# Side-chain requirements for an antibody Fv against a Streptomyces SH3 domain-containing protein

A surface that mixes tyrosine rings, charged groups and exposed backbone poses a demanding chemical problem, because a binder must cover the rings while compensating the polar groups for the water they lose. The site examined here, formed by strands and loops of an SH3 domain-containing protein from Streptomyces, was such a surface. All structures and binding outcomes described below were computed, and none was measured in an assay.

Target sequence: MGLAAAALLGGASVPAVAAPAASGASVLATCPDNNWYIADGRTGSSTTNGVNIRSGPSTGCTALGQAQASHNLRYDCYKYDSGYTWTHVLDRTTGISGWIRDDLLTDGGAYYLC

Starting Fv: VH: EVQLVESGGGLVQPGGSLKLSCAASGFTFSDYDMNWVRQAPGKGLEWVARILDSLFNYDTYYADSVKDRFTISRDDSKNTAYLQMNNLKTEDTAVYYCARLGVRKDQYEDYWGQGTLVTVSS VL: QTVVTQEPSLTVSPGGTVTLTCGSSTGAITYGQGANWVQQKPGQAPRGLIGSTNKLLSGTPARFSGSLLGGKAALTLSGVQPEDEAEYYCLLEERQVIVFGGGTKLTVL

Folding the sequences together gives this model.
């Protein structure tokens, strides 16, 4: 169930689209994004098999590996990108760490911002 | 209806101590982080301290200006948050607000008390 | 310590449009950080307006909107009313620490 949309919008269409680039800074997700910490610490699972664990909180970031629904994922913290929230996880089953979009986690991911 | 009611403010000399209370009602207090925010006369808002809920072991966080002098705590059985203020200084003079700030994912609503005045002077 | 910067004061005519900004000393504010906006009228307790950069809170009039603009968080008021005269604070959260901006005094003339 893809939900485009978080919109953004208090009635404006400030969208899934990031703000224009500022002086020397990108408003798009950073790939890789290594700016995270263990804020949450709970564990959970992906909604299905084959969920990409990505290098940053964006579908444009490289998949580093995959979570399967049976894997044990430690939740760290979350970030916003393009109307979605993304949780940084450690897949304790495989040792791969990275970002999963929260709607692909059975309980919605981490509670605290990175 | 959510309500936050602060109490315990007053006049105290430098070096003294006070303990503030925040009585909460109208929501499941144990599900929420709580904050203290202060405002010196004629100045802006300054965040003071945060205490997380029991799911996160009541972890606490402090502004640098109050670290090691102030202690935030809570008693979920009484729906009450506290701020113990020690070694008070004149720059701690402010209205102190208890707040449930909407900074946690999917908890966006803010609620504020009306504040309690703390005056630190000789 | 992160410093959050806002315009000290702005003036707008009734019915006009104004945009308040909020910048961080640590770099551009991205959608990954989120910013909240709080209103305070003279003699009153603060009141939340916007959460998570652009989510209108209960009771916030539709003339308020939040966005990112040029690496800063922005609060836009369109069709400003006299009762919008107030001080407006943004706040950011970073690693569980919360930092308020210095506040913008909005005058409606």
């Amino acid at each position: 169930m893809g939900l485009a949309a978080a919109a953004l919008l208090g009635g404006a269409s400030v969208p899934a689209v990031a703000a224009p680039a500022a002086s020397g800074a990108s408003v798009l997700a950073t790939c890789p994004d290594n700016n995270w910490y263990i804020a949450d610490g709970r564990t959970g699972s992906s909604t299905t098999n084959g969920v990409n664990i990505r290098s940053g909180p964006s579908t444009g970031c490289t998949a580093l590996g995959q979570a399967q629904a049976s894997h044990n994922l430690r939740y760290d913290c979350y970030k916003y990108d393009s109307g979605y929230t993304w949780t940084h996880v450690l897949d304790r089953t495989t040792g791969i760490s990275g970002w999963i979009r929260d709607d692909l986690l059975t309980d919605g991911g981490a509670y605290y911002l990175c | 209806e959510v309500q936050l009611v602060e109490s315990g403010g007053g006049l105290v000399q430098p070096g003294g101590s006070l303990k503030l209370s925040c009585a909460a009602s109208g929501f499941t207090f144990s599900d929420y982080d709580m904050n203290w925010v202060r405002q010196a006369p004629g100045k802006g808002l300054e965040w003071v301290a945060r205490i997380l809920d029991s799911l996160f072991n009541y972890d606490t966080y402090y502004a640098d200006s109050v670290k090691d002098r102030f202690t935030i705590s809570r008693d979920d059985s009484k729906n009450t948050a506290y701020l113990q203020m020690n070694n008070l200084k004149t720059e701690d003079t402010a209205v102190y607000y208890c707040a449930r700030l909407g900074v946690r994912k999917d908890q966006y609503e803010d609620y504020w008390g009306q504040g309690t005045l703390v005056t630190v002077s000789s | 310590q992160t410093v959050v910067t806002q315009e000290p004061s702005l003036t707008v005519s009734p019915g006009g449009t104004v945009t308040l900004t909020c910048g961080s000393s640590t770099g551009a504010i991205t959608y990954g950080q989120g910013a909240n906006w709080v209103q305070q009228k003279p003699g009153q307790a603060p009141r939340g307006l916007i959460g998570s950069t652009n989510k209108l809170l209960s009771g916030t009039p539709a003339r308020f909107s939040g966005s990112l603009l040029g690496g800063k968080a922005a609060l836009t008021l369109s069709g400003v009313q006299p009762e919008d005269e107030a001080e407006y604070y943004c706040l950011l959260e970073e690693r569980q620490v919360i930092v308020f901006g210095g506040g913008t005094k909005l005058t409606v003339l």

Binder residues carry the prefix H: (heavy chain) or L: (light chain), and unprefixed residues belong to the target. Numbering runs sequentially along each chain and follows no antibody scheme. Each variant was made from, and ranked against, the best design up to that point, termed the baseline.

## Trial 1. L:Q33→Y/L:Q96→N

In the starting design, L:Q33 in CDR-L1 grazed L113, and L:Q96 in CDR-L3 rested against Y112. Should both be replaced, the prediction ran, recognition of the target would continue essentially unaltered, so the baseline was kept. The shorter amide still reached Y112, while the tyrosine only brushed Y80 and L113, apparently adding little.

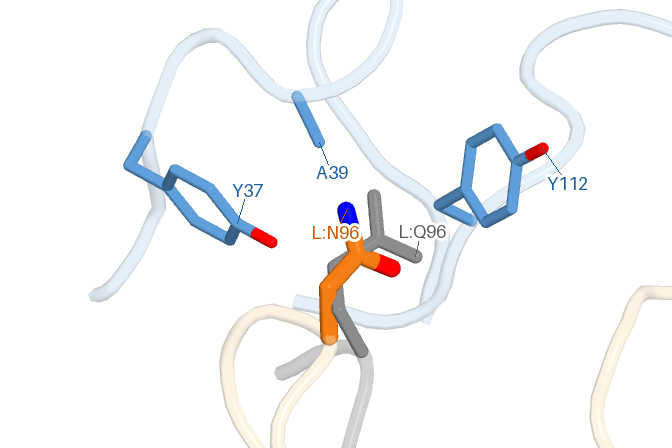
L:Q96→N near Y37, A39 and Y112, with the old side chain in gray, the new one in orange and target residues in blue. In every panel, a dashed line is a polar contact in that particular model; the text follows the consensus of the predictions, so the two can differ.

## Trial 2. L:Q33→Y

Here the glutamine at the edge of L113 was replaced alone. In terms of predicted binding, this was neither a gain nor a loss, and it was not carried forward. The ring again lay loosely beside Y80 and L113, suggesting that in this background its added surface found little to cover.

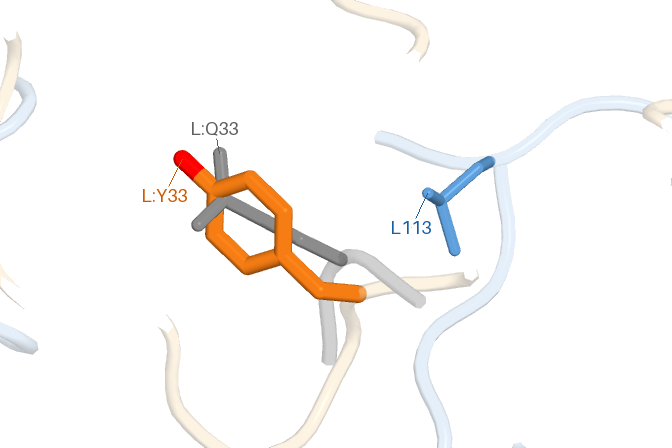
L:Q33→Y beside L113, with the old binder superposed on the new pose.

## Trial 3. L:T30→R/L:L56→K

L:T30 in CDR-L1 made marginal contact with V27, whereas L:L56 in CDR-L2 had no persistent partner on the target. Due to these replacements, the modelled interaction was reinforced, and the variant became the baseline. L:R30 formed a hydrogen bond to the backbone of C114, while L:K56 remained unengaged. The long reach of arginine offered a plausible explanation, although neither replacement was tested alone.

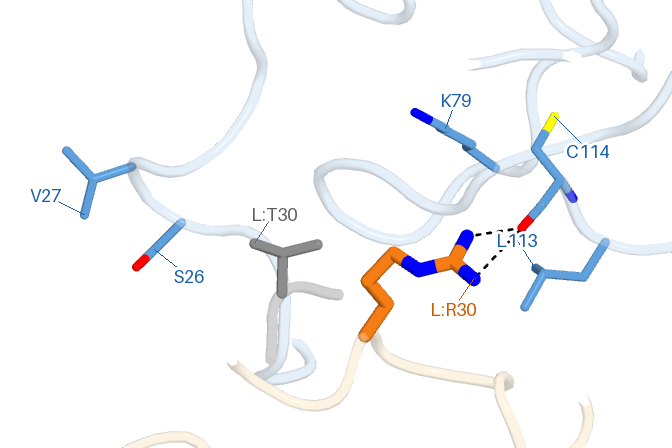
L:T30→R with V27, K79, L113 and C114.

## Trial 4. L:R30→T/L:Y31→G/L:Q33→Y

These replacements all fell in CDR-L1, where L:R30 bonded to the C114 backbone, L:Y31 lay against Y80 and L:Q33 against L113. Predicted affinity afterwards stood below that of the baseline, which was retained. Threonine settled on V27, glycine made a main-chain hydrogen bond with Y80, and the new tyrosine remained peripheral. These contacts probably failed to repay the loss of the arginine bond and the L:Y31 ring.

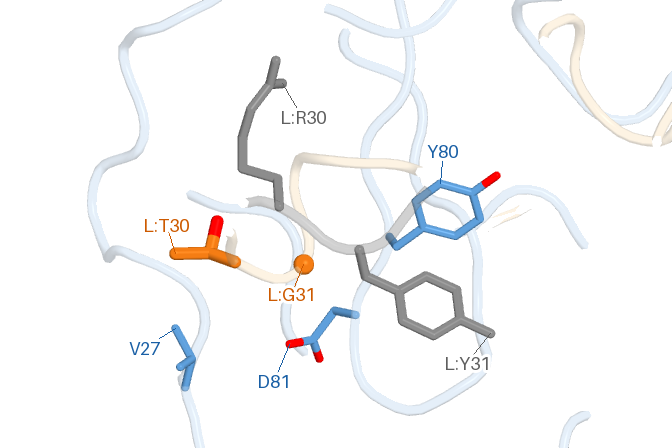
L:R30→T/L:Y31→G near V27, Y80 and D81, with the old binder superposed on the new pose.

## Trial 5. H:Y108→P

H:Y108 in CDR-H3 only skimmed Y80. When proline took its place, computed binding went up, and this variant became the baseline. Proline itself made no lasting target contact, but the Fv repositioned: H:R50 met Y112, H:D106 met Y111, and L:Y31 moved from Y80 to V27. The benefit therefore seemed indirect, perhaps arising from a more constrained loop or the removal of a bulky ring.

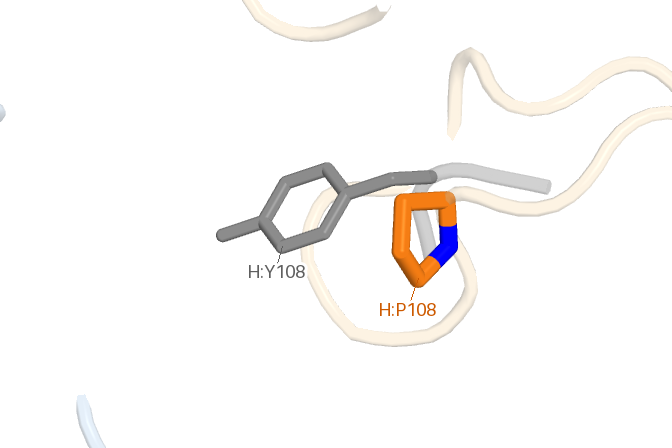
H:Y108→P, with the old binder superposed on the new pose and no target residue close enough to be drawn.

## Trial 6. H:L55→T/L:A35→V

H:L55 in CDR-H2 lightly touched R42, and L:A35 in CDR-L1 had no stable target contact. Should both replacements be made, recognition was expected to deteriorate, and neither was kept. Although threonine packed against R42, L:Y31 lost its contact with V27 and both its packing and hydrogen bond with D81. The larger valine may have displaced CDR-L1, but its effect could not be separated from that of the threonine.

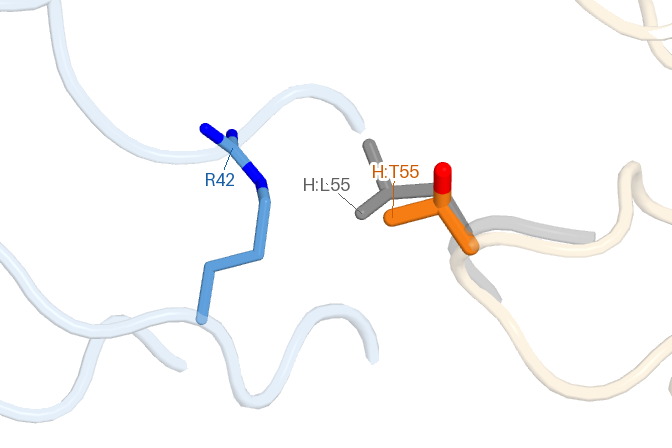
H:L55→T beside R42, with the old binder superposed on the new pose.

## Trial 7. H:F56→H/L:Q33→Y/L:E94→Y

H:F56 in CDR-H2 lay against D40, R42, Y111 and Y112. L:Q33 had only glancing contact with Y80 and L113, as did L:E94 in CDR-L3 with C114. In terms of predicted binding, the combination was an improvement, and all three replacements entered the baseline.

Histidine preserved the packing on D40, Y111 and Y112 while adding hydrogen bonds to D40 and Y112, which a phenyl ring could not supply. L:Y33 now packed against K79, L113 and C114 and bonded to the C114 backbone, and L:Y94 bonded to N35. Nearby, L:R95 gained contact with C114 and L:Q96 a hydrogen bond to Y37. Rings bearing polar groups appeared to suit this mixed surface, though the credit belonged to the set.

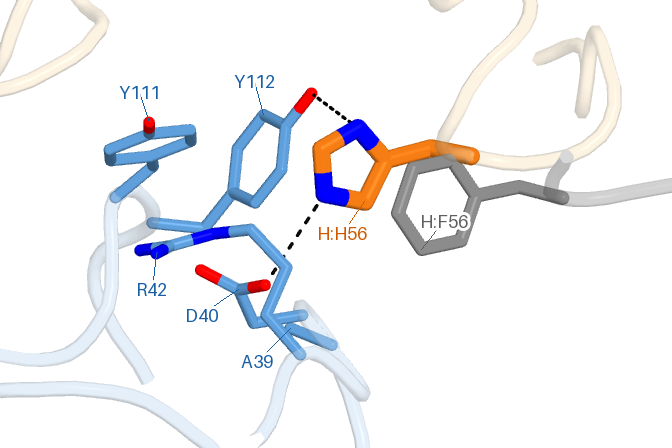
H:F56→H among D40, R42, Y111 and Y112.

## Trial 8. H:D106→I/L:Y31→M/L:R95→I

H:D106 in CDR-H3 rested on Y111. L:Y31 sat among V27, L28, A29, P57 and D81, hydrogen-bonding to the last. L:R95 in CDR-L3 bonded to N35, packed on Y37 and C114, and paired its backbone with that of C114. Due to the three replacements, the predicted interaction was severely undermined, and the baseline stood.

The isoleucines still met Y111 and Y37, respectively, but methionine merely grazed Y80 and D81, and L:Y33 lost C114. Hydrophobic side chains seemed unable to sustain the light chain's polar network.

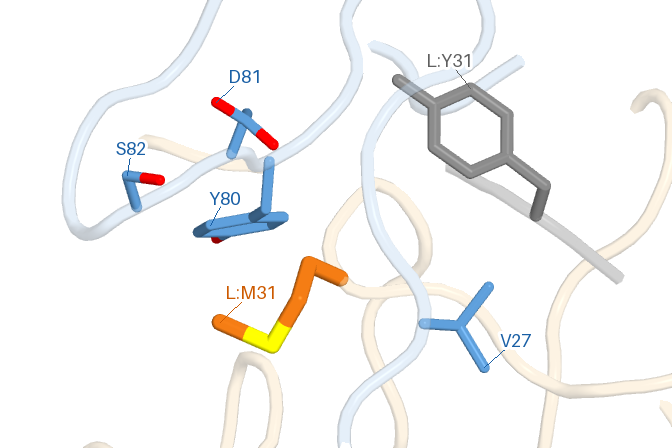
L:Y31→M near V27, Y80 and D81, with the old binder superposed on the new pose.

## Trial 9. L:G32→E/L:T53→W

L:G32 in CDR-L1 shared a main-chain hydrogen bond with Y80, while L:T53 in CDR-L2 made no consistent contact. Computed affinity after the replacements stood far below that of the baseline, and both were discarded. Tryptophan reached Y78, Y80 and T85, but glutamate lacked the backbone bond, and H:R50, H:K105 and L:Y31 each lost some packing. Close approach to this strand may have required glycine, or the indole may have pushed the Fv out of position.

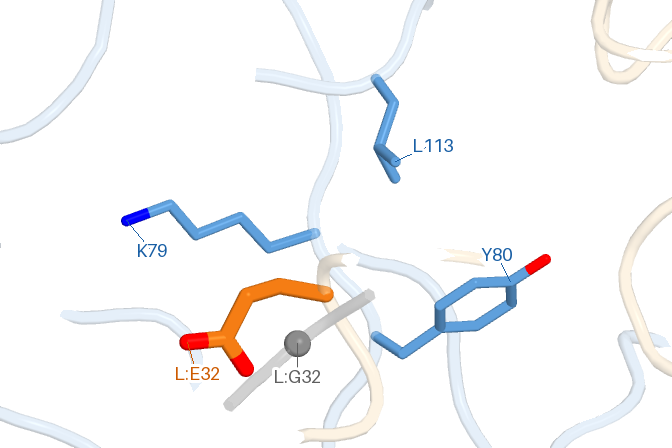
L:G32→E near K79, Y80 and L113, with the old binder superposed on the new pose.

## Trial 10. L:Y31→G/L:E93→D/L:Q96→L

L:Y31 occupied its niche beside V27, P57 and D81. In CDR-L3, L:E93 lay on L113, and L:Q96 bonded to Y37 while touching Y112. When all three were replaced, predicted binding went down, leaving the baseline in place. Glycine scarcely reached K79, aspartate drew back from L113, and leucine packed on Y37 and Y112 without the hydrogen bond. Each position gave something up, so the cost may have been shared.

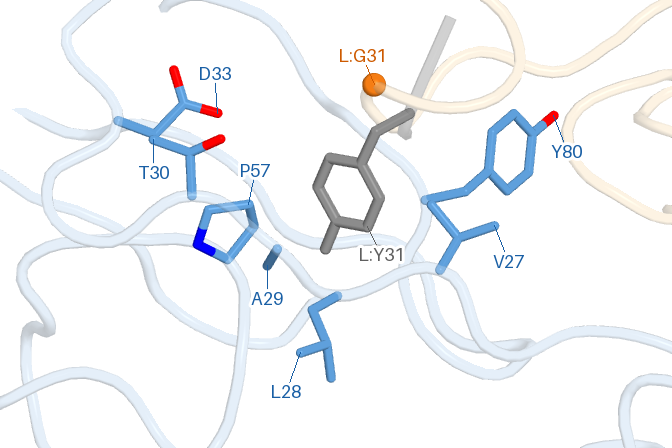
L:Y31→G with V27, L28, A29, P57 and Y80.

## Trial 11. L:Y33→F

This replacement removed only the hydroxyl from a tyrosine that contacted K79, L113 and C114 and bonded to the C114 backbone. Should it be made, recognition was predicted to deteriorate, so tyrosine was retained. Phenylalanine kept only the L113 contact. The hydroxyl probably held the ring in place, an advantage that seemed to depend on its surroundings, since the same tyrosine had brought no gain in trial 2.

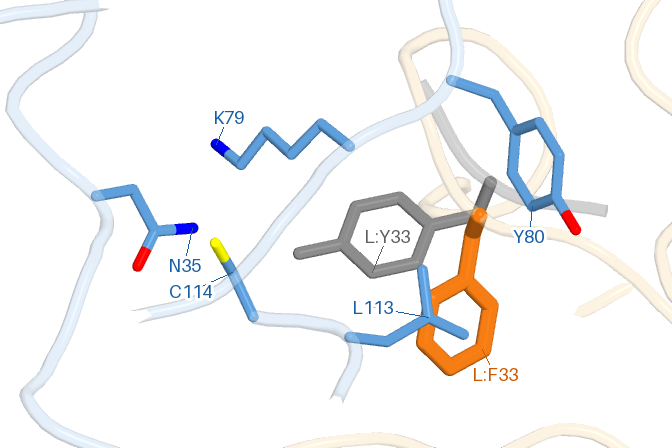
L:Y33→F with K79, L113 and C114.

## Trial 12. H:D106→S/L:Y31→L/L:Y33→Q

H:D106 lay against Y111, L:Y31 bridged the V27 loop and D81, and L:Y33 spanned K79, L113 and C114. In terms of modelled binding, replacing them was a large step backward, and the baseline was unchanged. Serine left Y111, leucine packed only on Y80, and glutamine only on L113. The hydrogen bonds from L:G32 and L:S52 to Y80 also disappeared, suggesting that the tyrosines had helped align the light chain with that strand.

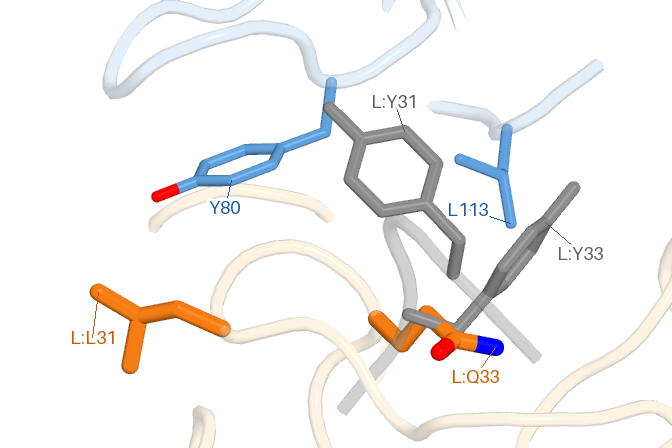
L:Y31→L/L:Y33→Q near Y80 and L113, with the old binder superposed on the new pose.

## Trial 13. H:D33→F/H:H56→K/H:D106→V

H:D33 in CDR-H1 and H:H56 both packed against and hydrogen-bonded to Y112. The histidine also engaged D40 and, like H:D106, Y111. Due to these replacements, the computed interaction was greatly undermined, and the variant was set aside. It could not be placed reliably on the target, so no contacts were available to explain the result. Disruption of the polar surroundings of Y112 remained a conjecture.

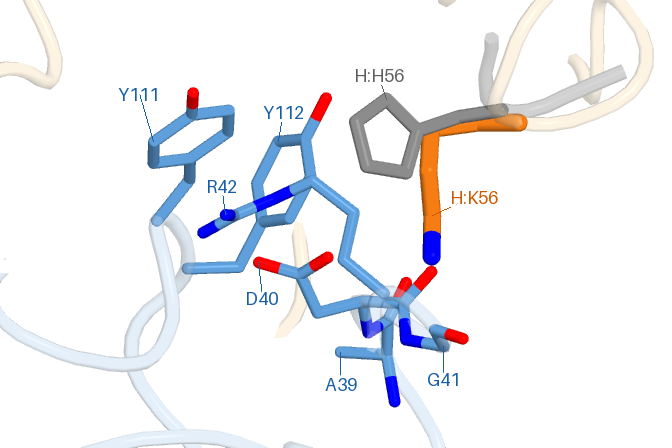
H:H56→K near D40, R42, Y111 and Y112, with the variant superposed on the earlier design's pose.

## Trial 14. L:R95→N

L:R95 linked N35, Y37 and C114 through packing and hydrogen bonds. Predicted affinity after its replacement by asparagine stood far below that of the baseline, and arginine was kept. Asparagine retained only a faint contact with Y37. In addition, L:Y31 lost its bond to D81, and L:Y33 its packing on K79 and L113. Polarity alone thus appeared insufficient, and the length and perhaps the charge of arginine probably helped seat both light-chain loops.

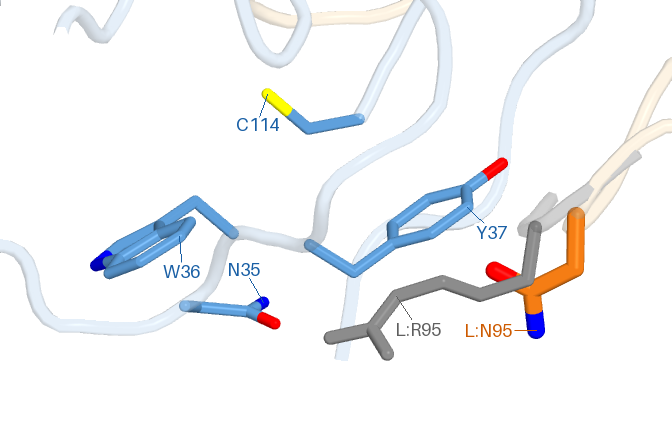
L:R95→N with N35, W36, Y37 and C114.

## Trial 15. H:K105→H/L:E93→W

H:K105 in CDR-H3 ran along Y78, T85 and Y111, formed a salt bridge with D102, bonded to the backbones of G108 and A110, and paired its main chain with that of Y111. L:E93 rested on L113. When both were replaced, predicted binding went down sharply, and the baseline was retained.

Histidine kept Y78, T85 and G108 and hydrogen-bonded to D102, but lost the salt bridge and the links to A110 and Y111. Tryptophan still touched L113, while H:R104 lost its bond to Y112. A short, largely neutral ring was probably a poor substitute for lysine among these oxygen atoms, although the tryptophan may also have contributed.

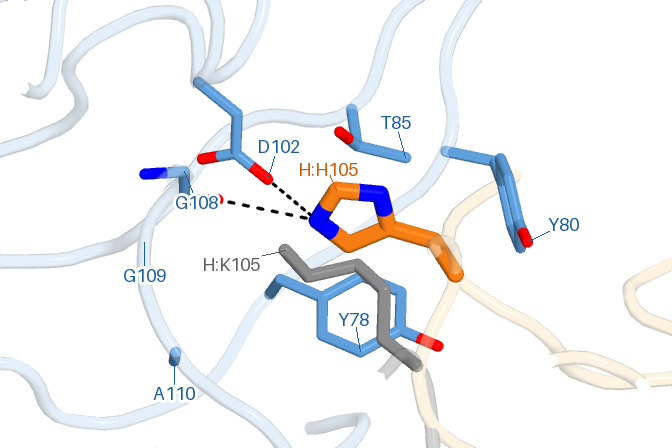
H:K105→H with Y78, T85, D102, G108 and A110.

## The best design and the preferences of the site

The design from trial 7 ranked highest, with predicted binding far better than that of the start. It carried H:F56→H/H:Y108→P/L:T30→R/L:Q33→Y/L:L56→K/L:E94→Y.

Final Fv: VH: EVQLVESGGGLVQPGGSLKLSCAASGFTFSDYDMNWVRQAPGKGLEWVARILDSLHNYDTYYADSVKDRFTISRDDSKNTAYLQMNNLKTEDTAVYYCARLGVRKDQPEDYWGQGTLVTVSS VL: QTVVTQEPSLTVSPGGTVTLTCGSSTGAIRYGYGANWVQQKPGQAPRGLIGSTNKKLSGTPARFSGSLLGGKAALTLSGVQPEDEAEYYCLLEYRQVIVFGGGTKLTVL

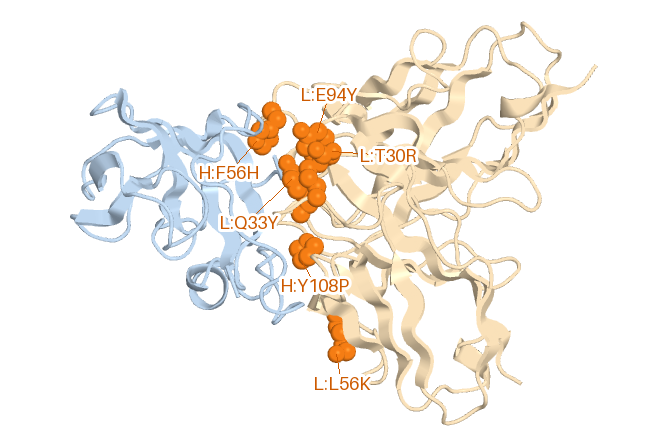
The final complex, with the target in pale blue, the binder in pale orange and side chains that differ from the start as orange spheres.

In the heavy chain, the predictions favored surrounding Y111 and Y112 with residues able both to pack and to hydrogen-bond, notably H:D33, H:H56 and H:R104, together with a long cation at H:105 to reach D102 and the adjacent backbone. These preferences rested on modelled contacts and combined replacements. Proline at H:108 was favored on its own, apparently for its effect on the pose.

In the light chain, single replacements supported arginine at L:95, spanning N35, Y37 and C114, and tyrosine at L:33, provided its hydroxyl could reach the C114 backbone. Combined replacements pointed to tyrosine at L:31, between the V27 loop and D81, and to glycine at L:32 against Y80. The predictions generally disfavored variants that exchanged these hydrogen-bonding side chains for purely hydrophobic ones, shortened L:R95 or H:K105, or added bulk beside the Y80 strand.